Variants of a minibinder against glutaredoxin F10D7.3

The target was the uncharacterized monothiol glutaredoxin F10D7.3 from Caenorhabditis elegans.

Target sequence: MLRILTVVLALVTIATVHAELSKKKEDKTLKDLEDKIVNDVMTHKVMVYSKTYCPWSKRLKAILANYEIDDMKIVELDRSNQTEEMQEILKKYSGRTTVPQLFISGKFVGGHDETKAIEEKGELRPLLEKAHALFTNRVPVPDNGA

Starting binder sequence: SEEEKKALKAEFKREYNEAMALVALLPKDKNVKRLKRKFIRARAIMDSSNIIELKINIKFLKLSKQALRDFKDGKGSFGDFLGPSADQ

Backbone model:
């Protein structure tokens, strides 16, 4: 009777310690992911979260390709083994889990539809210019008296 | 909510003041100056920031404080932390 109770208490203690250690490791991993996302969003002039196979992500990238952006980082969430965790973290900083997500100078601009709307209004170029995200030393088109 | 926004602005101010205090303890350094400019800009727009923007700026201030402490202690550099941003 007493020896069985001692073994049960030991097993419960071991299981409790294991659960605590597993939770602590998971929390550190999520913190490291969040720190990475915040650093990328806040230090790159243009930051894009995407999935390689997503048609809307491809269309957003096509809109951005019309510009000579000097500092753009693209993260393909589907290439990570932590895709769902990254999307939940992004929800904290954009309000949504879906892709694509565009950030300019640390501010969430939107997904494809919002970016397309801004582009159609001629407002995307001013946003990129305000962020100093475009190459500034373009050579004027030469006209050699042709 | 406005209560949450008020609490976040108070937290932002504490984190900002602590980050600027660390900057003041460091020798002149190009990357420390770049961080200081980012802090000043975030402070200047704090009152017009929404809850999400306040949260990311607070998190960035906390990360920046750790980077500044690591630099002070000779344990790191800012290269990868600050990225290749244009200084315009």
């Amino acid at each position: 009777m007493l020896r069985i109770l001692t073994v049960v208490l030991a097993l419960v203690t071991i299981a409790t310690v294991h659960a605590e250690l597993s939770k602590k490791k998971e929390d550190k991993t999520l913190k490291d992911l969040e720190d990475k996302i915040v650093n990328d969003v806040m230090t790159h002039k243009v930051m894009v979260y995407s999935k390689t196979y997503c048609p809307w992500s491809k269309r957003l990238k096509a809109i951005l390709a019309n510009y000579e952006i000097d500092d753009m980082k693209i993260v393909e969430l589907d290439r990570s083994n932590q895709t769902e965790e990254m999307q939940e973290i992004l929800k904290k900083y954009s309000g949504r889990t879906t892709v694509p997500q565009l950030f300019i100078s640390g501010k969430f601009v939107g997904g494809h539809d919002e970016t397309k709307a801004i582009e159609e209004k001629g407002e995307l170029r001013p946003l990129l210019e305000k962020a100093h995200a475009l190459f500034t030393n373009r050579v004027p088109v030469p006209d050699n008296g042709a | 909510s406005e209560e949450e926004k008020k609490a976040l602005k108070a937290e932002f101010k504490r984190e900002y003041n602590e980050a600027m205090a660390l900057v003041a303890l460091l020798p002149k350094d190009k990357n420390v100056k770049r961080l200081k400019r980012k802090f000043i800009r975030a402070r200047a727009i704090m009152d017009s920031s929404n809850i999400i923007e306040l949260k990311i700026n607070i998190k960035f201030l906390k990360l920046s404080k750790q980077a500044l402490r690591d630099f002070k202690d000779g344990k790191g550099s800012f290269g990868d932390f600050l990225g290749p941003s244009a200084d315009q």

Every statement about binding here rests on a computed assessment of a predicted structure, and nothing was measured.

1. Mutating the binder's lysine 55 to arginine, proline 84 to glutamate and serine 85 to glutamate left predicted binding essentially unchanged. Position 55, in helix 3, grazed target Tyr93 with either side chain. In the tail loop, Glu84 only brushed target Lys45 and Glu85 found no lasting partner, suggesting that little was at stake. The starting design remained the running best.

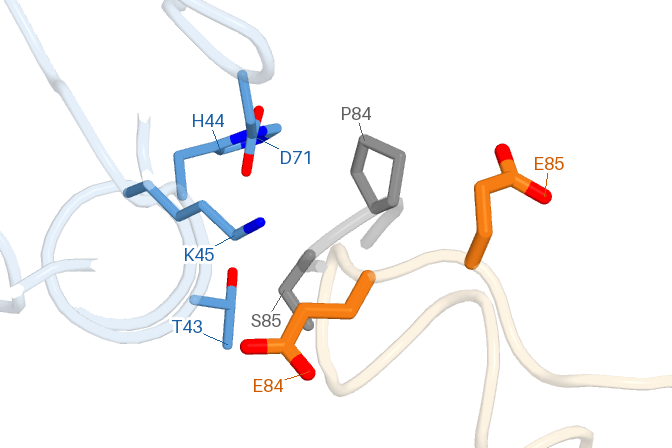
Proline 84 to glutamate and serine 85 to glutamate near target Thr43, His44, Lys45 and Asp71, with old side chains gray, new ones orange and target residues blue. Throughout, dashed lines are the polar contacts of just the one model drawn; the text goes by what most predictions agree on, which may be fewer bonds.

2. Isoleucine 56 to arginine, phenylalanine 81 to tyrosine and glutamine 88 to leucine greatly reduced predicted binding. Binder Ile56, in helix 3, had rested against target Val38, Val41, Met42 and Tyr93, and binder Phe81 against target Asn39. The variant could not be placed reliably. A charge facing that hydrophobic patch was a plausible cause, although it was not tested alone.

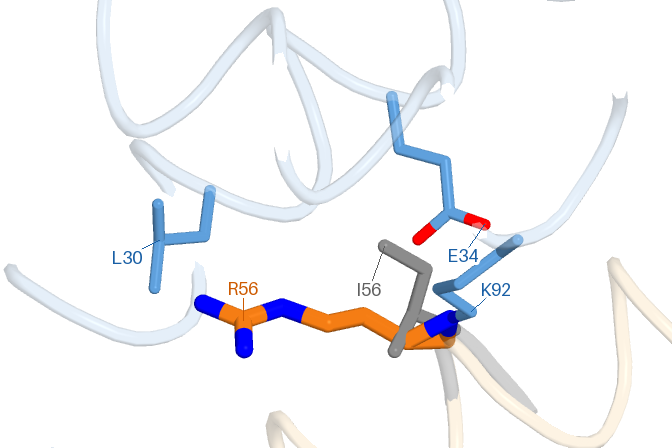
Isoleucine 56 to arginine, with the old binder overlaid on the new pose near target Leu30, Glu34 and Lys92.

3. With leucine 63 to arginine, aspartate 80 to tyrosine and proline 84 to lysine, predicted binding was sharply reduced, and the binding mode became uncertain. Binder Leu63 had lain against target Asp35 and Val38, whereas the other two residues made only glancing contacts. Losing the leucine's nonpolar packing may therefore have mattered most.

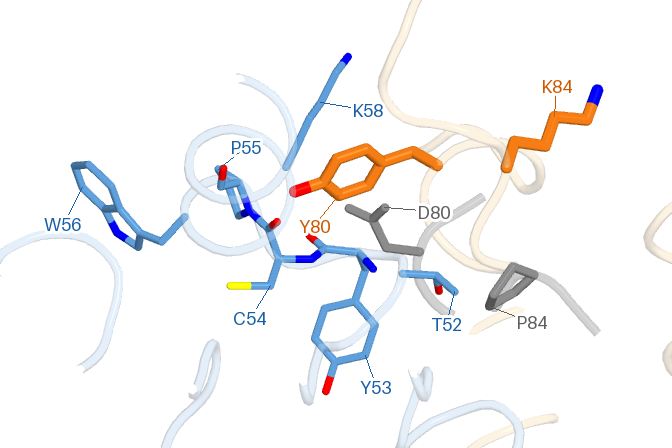
Aspartate 80 to tyrosine and proline 84 to lysine, with the old binder overlaid on the new pose near target Tyr53, Cys54, Pro55 and Trp56.

4. The variant combining lysine 55 to phenylalanine, isoleucine 56 to tryptophan and leucine 82 to arginine showed much reduced predicted binding. No dependable complex emerged. Of the three original residues, only Ile56 had been closely packed at the interface, so tryptophan may have been too large for its place beside target Val41 and Met42.

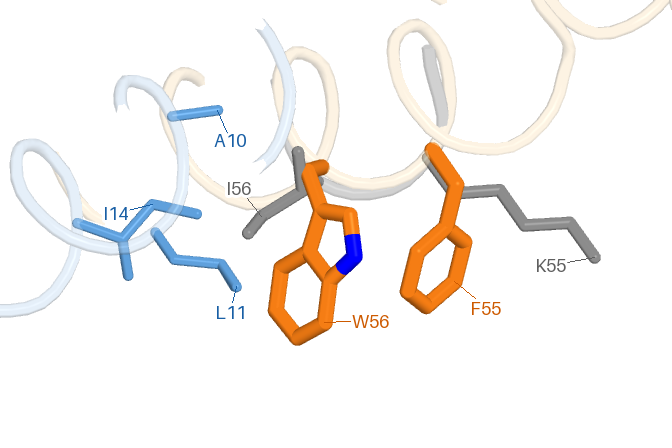
Isoleucine 56 to tryptophan and lysine 55 to phenylalanine, with the old binder overlaid on the new pose near target Ala10, Leu11 and Ile14.

5. Isoleucine 52 to asparagine, glutamate 53 to glutamine and alanine 86 to serine greatly improved predicted binding. In helix 3, Ile52 had simply leaned on target Tyr93; Asn52 kept that contact, reached Ser94 and hydrogen-bonded to the backbone of Lys92. Binder Gln53 traded a salt bridge with target Lys107 for packing against it and hydrogen bonds to the backbone of Gly106 and Phe108. In the tail, Ser86 gained a hydrogen bond to target Lys45. Polar side chains seemed to suit the target's exposed backbone, though no single mutation could be credited. This variant became the running best.

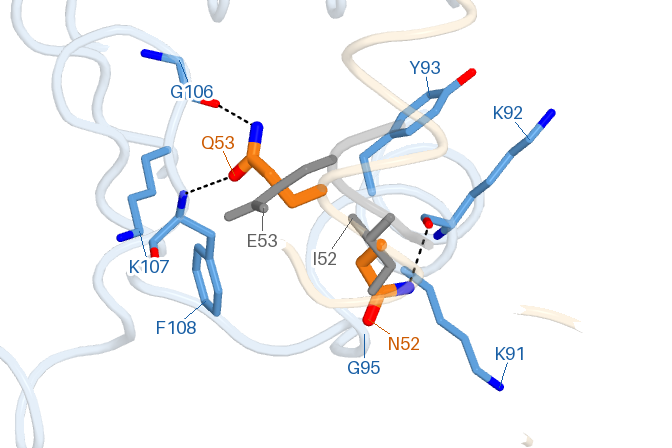
Isoleucine 52 to asparagine and glutamate 53 to glutamine beside target Lys92, Tyr93, Gly106, Lys107 and Phe108.

6. After asparagine 57 to isoleucine, lysine 59 to isoleucine and leucine 63 to valine, all in helix 3, predicted binding was strongly reduced. Binder Ile57 gained packing against target Met42, but Ile59 lacked the lysine's salt bridge to target Asp35, and the shorter Val63 no longer reached target Val38. Binder Lys38 and Asn52 also lost their hydrogen bonds to the target backbone. The added hydrophobic contact apparently could not repay these losses.

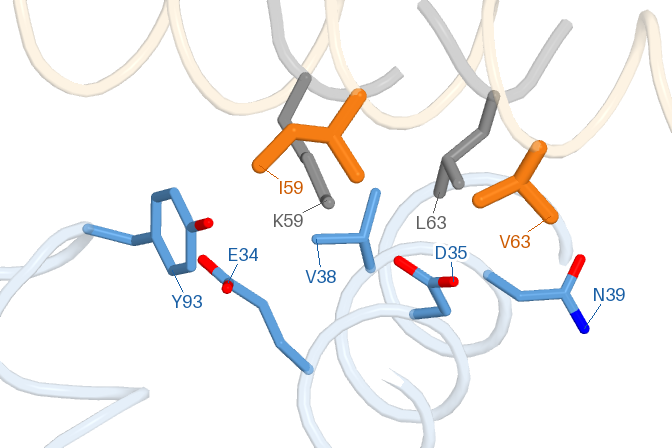
Lysine 59 to isoleucine and leucine 63 to valine beside target Glu34, Asp35, Val38, Asn39 and Tyr93.

7. Pairing asparagine 57 to tryptophan with phenylalanine 60 to valine reduced predicted binding severely and left the binder's placement in doubt. Its Phe60 had covered target Val38, Met42 and Thr43, while Asn57 only skimmed that methionine. Valine may have been too small to replace the ring, or tryptophan may have crowded the interface.

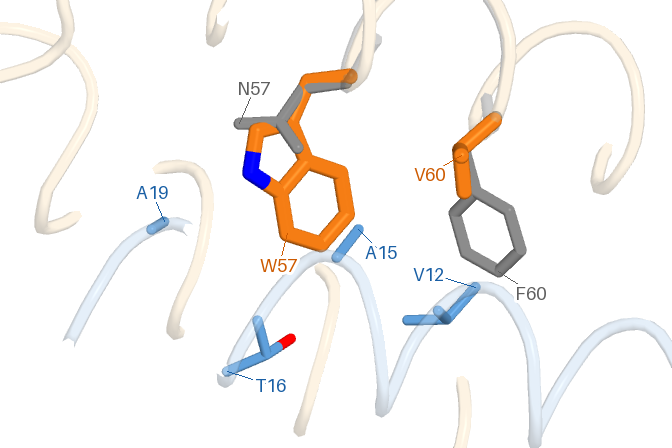
Phenylalanine 60 to valine and asparagine 57 to tryptophan, with the old binder overlaid on the new pose near target Val12, Ala15, Thr16 and Ala19.

8. Lysine 38 to threonine, leucine 82 to glutamate and serine 86 to tyrosine reduced predicted binding. From helix 2, binder Lys38 had hydrogen-bonded to the backbone of target Met42, which the shorter threonine scarcely reached. Binder Tyr86 replaced the hydrogen bond to target Lys45 with packing, and binder Asn52 lost its backbone partner. These losses may have outweighed the new contacts that formed elsewhere.

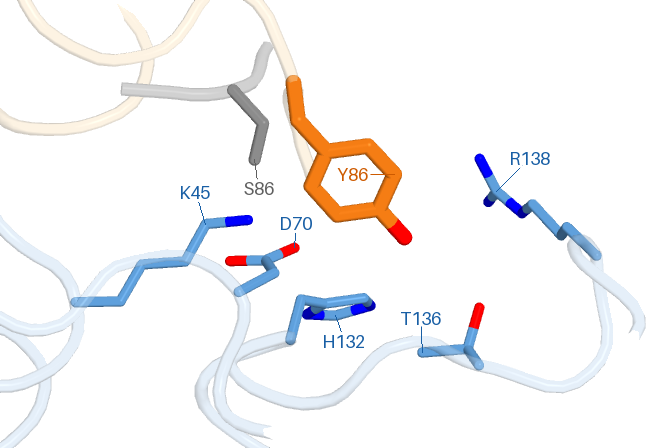
Serine 86 to tyrosine near target Lys45, Asp70, His132, Thr136 and Arg138.

9. Asparagine 52 to histidine, alanine 67 to proline and serine 86 to aspartate improved predicted binding. Binder His52 hydrogen-bonded to the backbone of target Lys91 as well as Lys92, and packed along the stretch from Lys92 to Gly95. Binder Pro67, in helix 3, made no lasting target contact, and Asp86 rested against target Lys45 without the serine's hydrogen bond. The broader fit of the polar histidine ring was the likeliest explanation, though it was not isolated. All three mutations were carried forward.

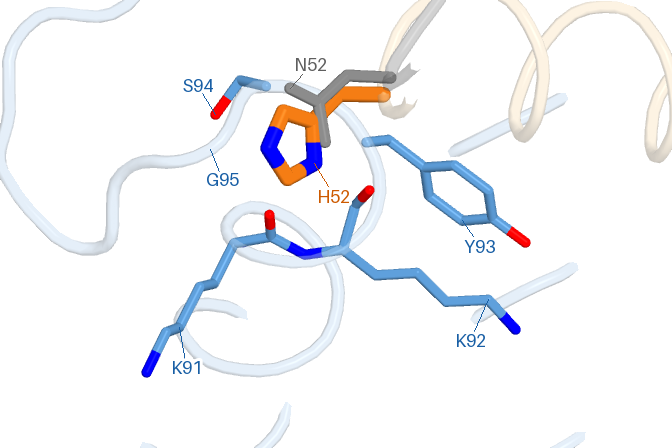
Asparagine 52 to histidine beside target Lys91, Lys92, Tyr93, Ser94 and Gly95.

10. With arginine 41 to lysine, proline 84 to asparagine and glutamine 88 to aspartate, predicted binding stayed about the same. Binder positions 41 and 84 had no steady partner before or after, and position 88 gave up only a faint contact with target His132. The running best was kept.

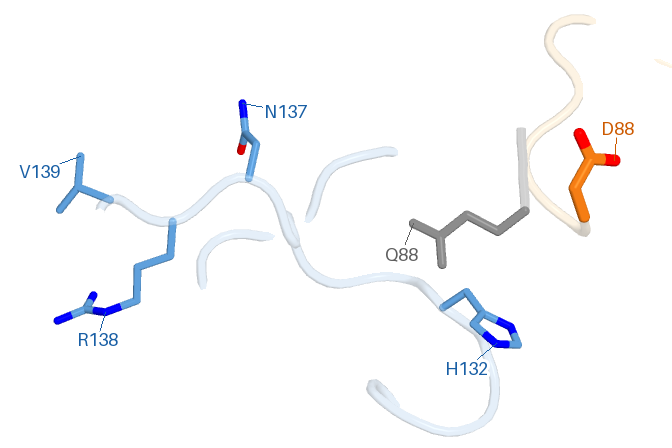
Glutamine 88 to aspartate near target His132, Asn137, Arg138 and Val139.

11. Mutating lysine 59 to tyrosine, phenylalanine 60 to tyrosine and leucine 82 to glutamate brought a large reduction in predicted binding. The mutations removed the charge that paired with target Asp35, added a hydroxyl to the ring that had faced target Val38 and Met42, and put an acid in helix 4. Any of these could have contributed, and the modelled complex was too uncertain to tell them apart.

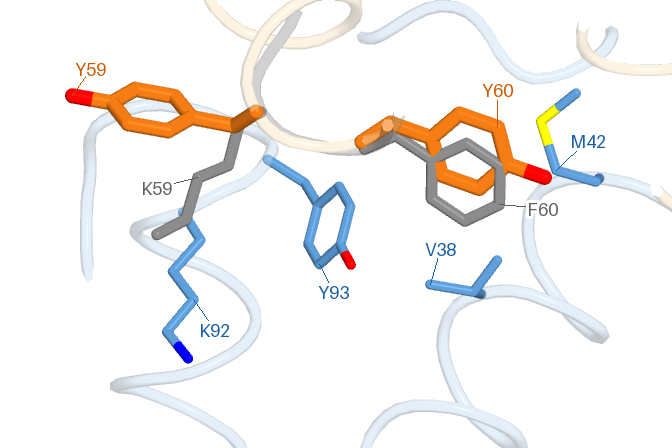
Phenylalanine 60 to tyrosine and lysine 59 to tyrosine, with the old binder overlaid on the new pose near target Val38, Met42, Lys92 and Tyr93.

12. Isoleucine 45 to glutamate and isoleucine 56 to leucine slightly improved predicted binding. In helix 2, where Ile45 had no steady partner, Glu45 formed a salt bridge with target Lys107. Binder Leu56 met the same target residues as before, Val38, Val41, Met42 and Tyr93, as suited an aliphatic side chain of equal size. Either mutation could have supplied the small gain, and both joined the running best.

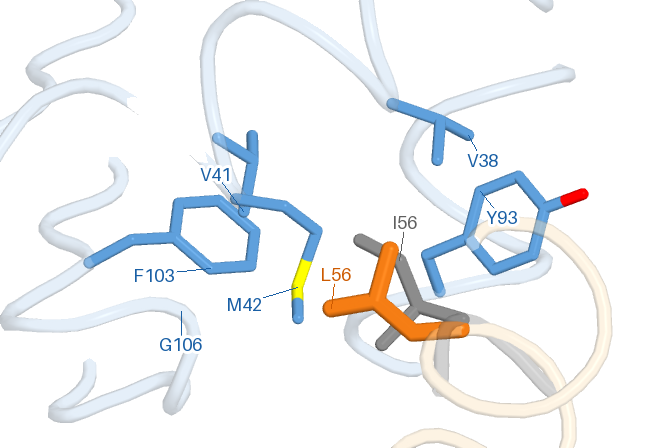
Isoleucine 56 to leucine among target Val38, Val41, Met42, Tyr93 and Phe103.

13. For lysine 59 to phenylalanine, leucine 63 to isoleucine and aspartate 86 to glutamine, predicted binding was reduced. Binder Phe59 still packed against target Glu34, Val38 and Tyr93 but offered Asp35 no polar partner, a possible cause. Binder Ile63 shifted from target Asp35 to Asn39 while keeping Val38, and binder Gln86 lay against target Lys45. The salt bridge from binder Glu45 also disappeared.

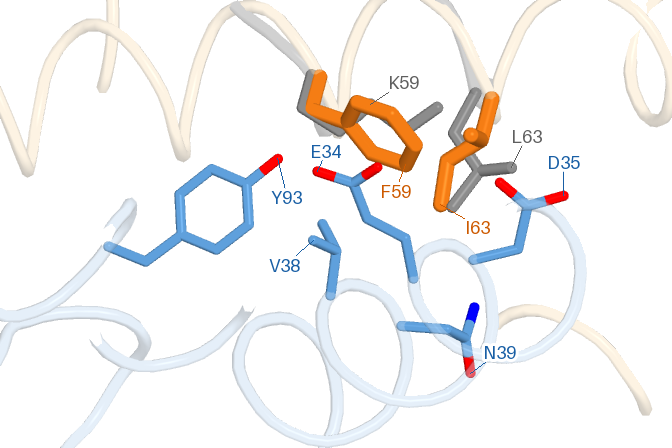
Lysine 59 to phenylalanine and leucine 63 to isoleucine beside target Glu34, Asp35, Val38, Asn39 and Tyr93.

14. Lysine 55 to arginine, proline 84 to asparagine and glutamine 88 to aspartate made no appreciable difference to predicted binding. Binder Arg55, also long and positively charged, lay against target Tyr93 as the lysine had. The tail lost a contact with target His44 and gained one with Lys45. The running best stood.

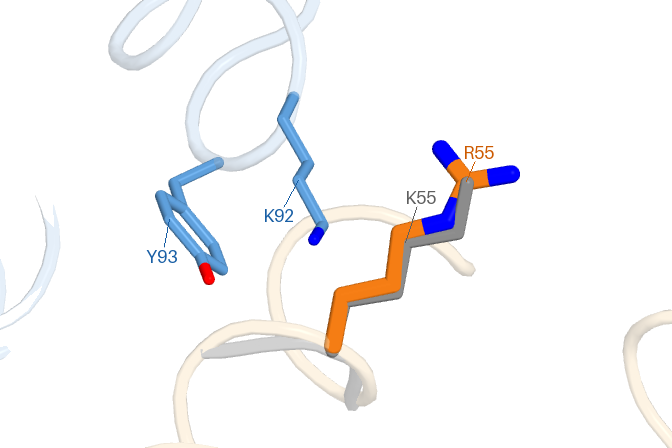
Lysine 55 to arginine beside target Lys92 and Tyr93.

15. Following lysine 59 to tryptophan, phenylalanine 60 to tryptophan and leucine 82 to tyrosine, predicted binding was roughly unchanged. Binder Trp59 replaced the salt bridge to target Asp35 with a hydrogen bond, Trp60 stayed on target Met42, and Tyr82 only grazed target Thr43. Large rings could thus be accommodated at positions 59 and 60, which argued against bulk alone as the cause in variants 11 and 13. The mutations were not kept.

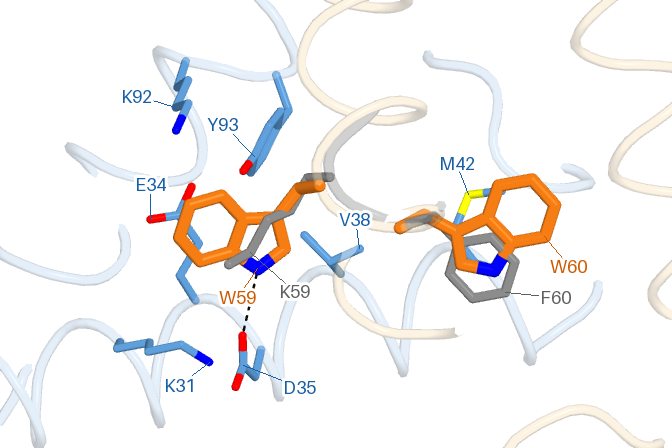
Lysine 59 to tryptophan and phenylalanine 60 to tryptophan beside target Glu34, Asp35, Val38, Met42 and Tyr93.

16. Glutamate 45 to isoleucine, aspartate 70 to glutamate and proline 84 to glutamate left predicted binding much as it was, and the running best stayed. The salt bridge to target Lys107 and the packing against target His44 were lost, while binder position 70 still had no steady partner. The bridge thus appeared dispensable, although new contacts, including a hydrogen bond from binder Arg34 to the backbone of target Thr43, may have compensated.

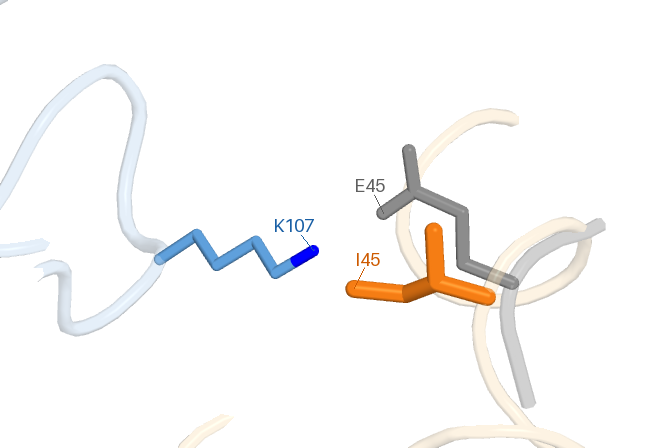
Glutamate 45 to isoleucine beside target Lys107.

The best design overall was variant 12, with a confidently modelled interface and greatly improved predicted binding relative to the start. It carried Glu45, His52, Gln53, Leu56, Pro67 and Asp86.

Final binder sequence: SEEEKKALKAEFKREYNEAMALVALLPKDKNVKRLKRKFIRARAEMDSSNIHQLKLNIKFLKLSKQPLRDFKDGKGSFGDFLGPSDDQ

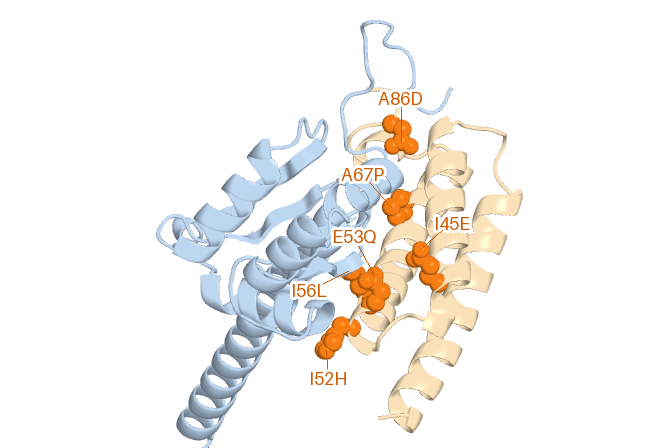
The whole final complex, with the target pale blue, the binder pale orange and side chains that differ from the start as orange spheres.

The predictions favored an interface carried by binder helix 3, with a hydrophobic center and polar edges. At the center, they favored leucine or isoleucine at position 56, phenylalanine at 60 (tryptophan was tolerated) and leucine at 63, together covering target Val38, Val41, Met42 and Tyr93. At the edges, they favored hydrogen bonds to the target backbone from binder His52 or Asn52, Gln53 and, in helix 2, Lys38. Position 59 fared best when it made a polar contact with target Asp35, as lysine and tryptophan did, while the tail accepted varied residues.

Variants with reduced predicted binding suggested avoiding arginine or tryptophan at binder position 56; isoleucine or tryptophan at 57; isoleucine, phenylalanine or tyrosine at 59; valine or tyrosine at 60; and arginine, valine or isoleucine at 63. Each came with other mutations, so these preferences remain inferences.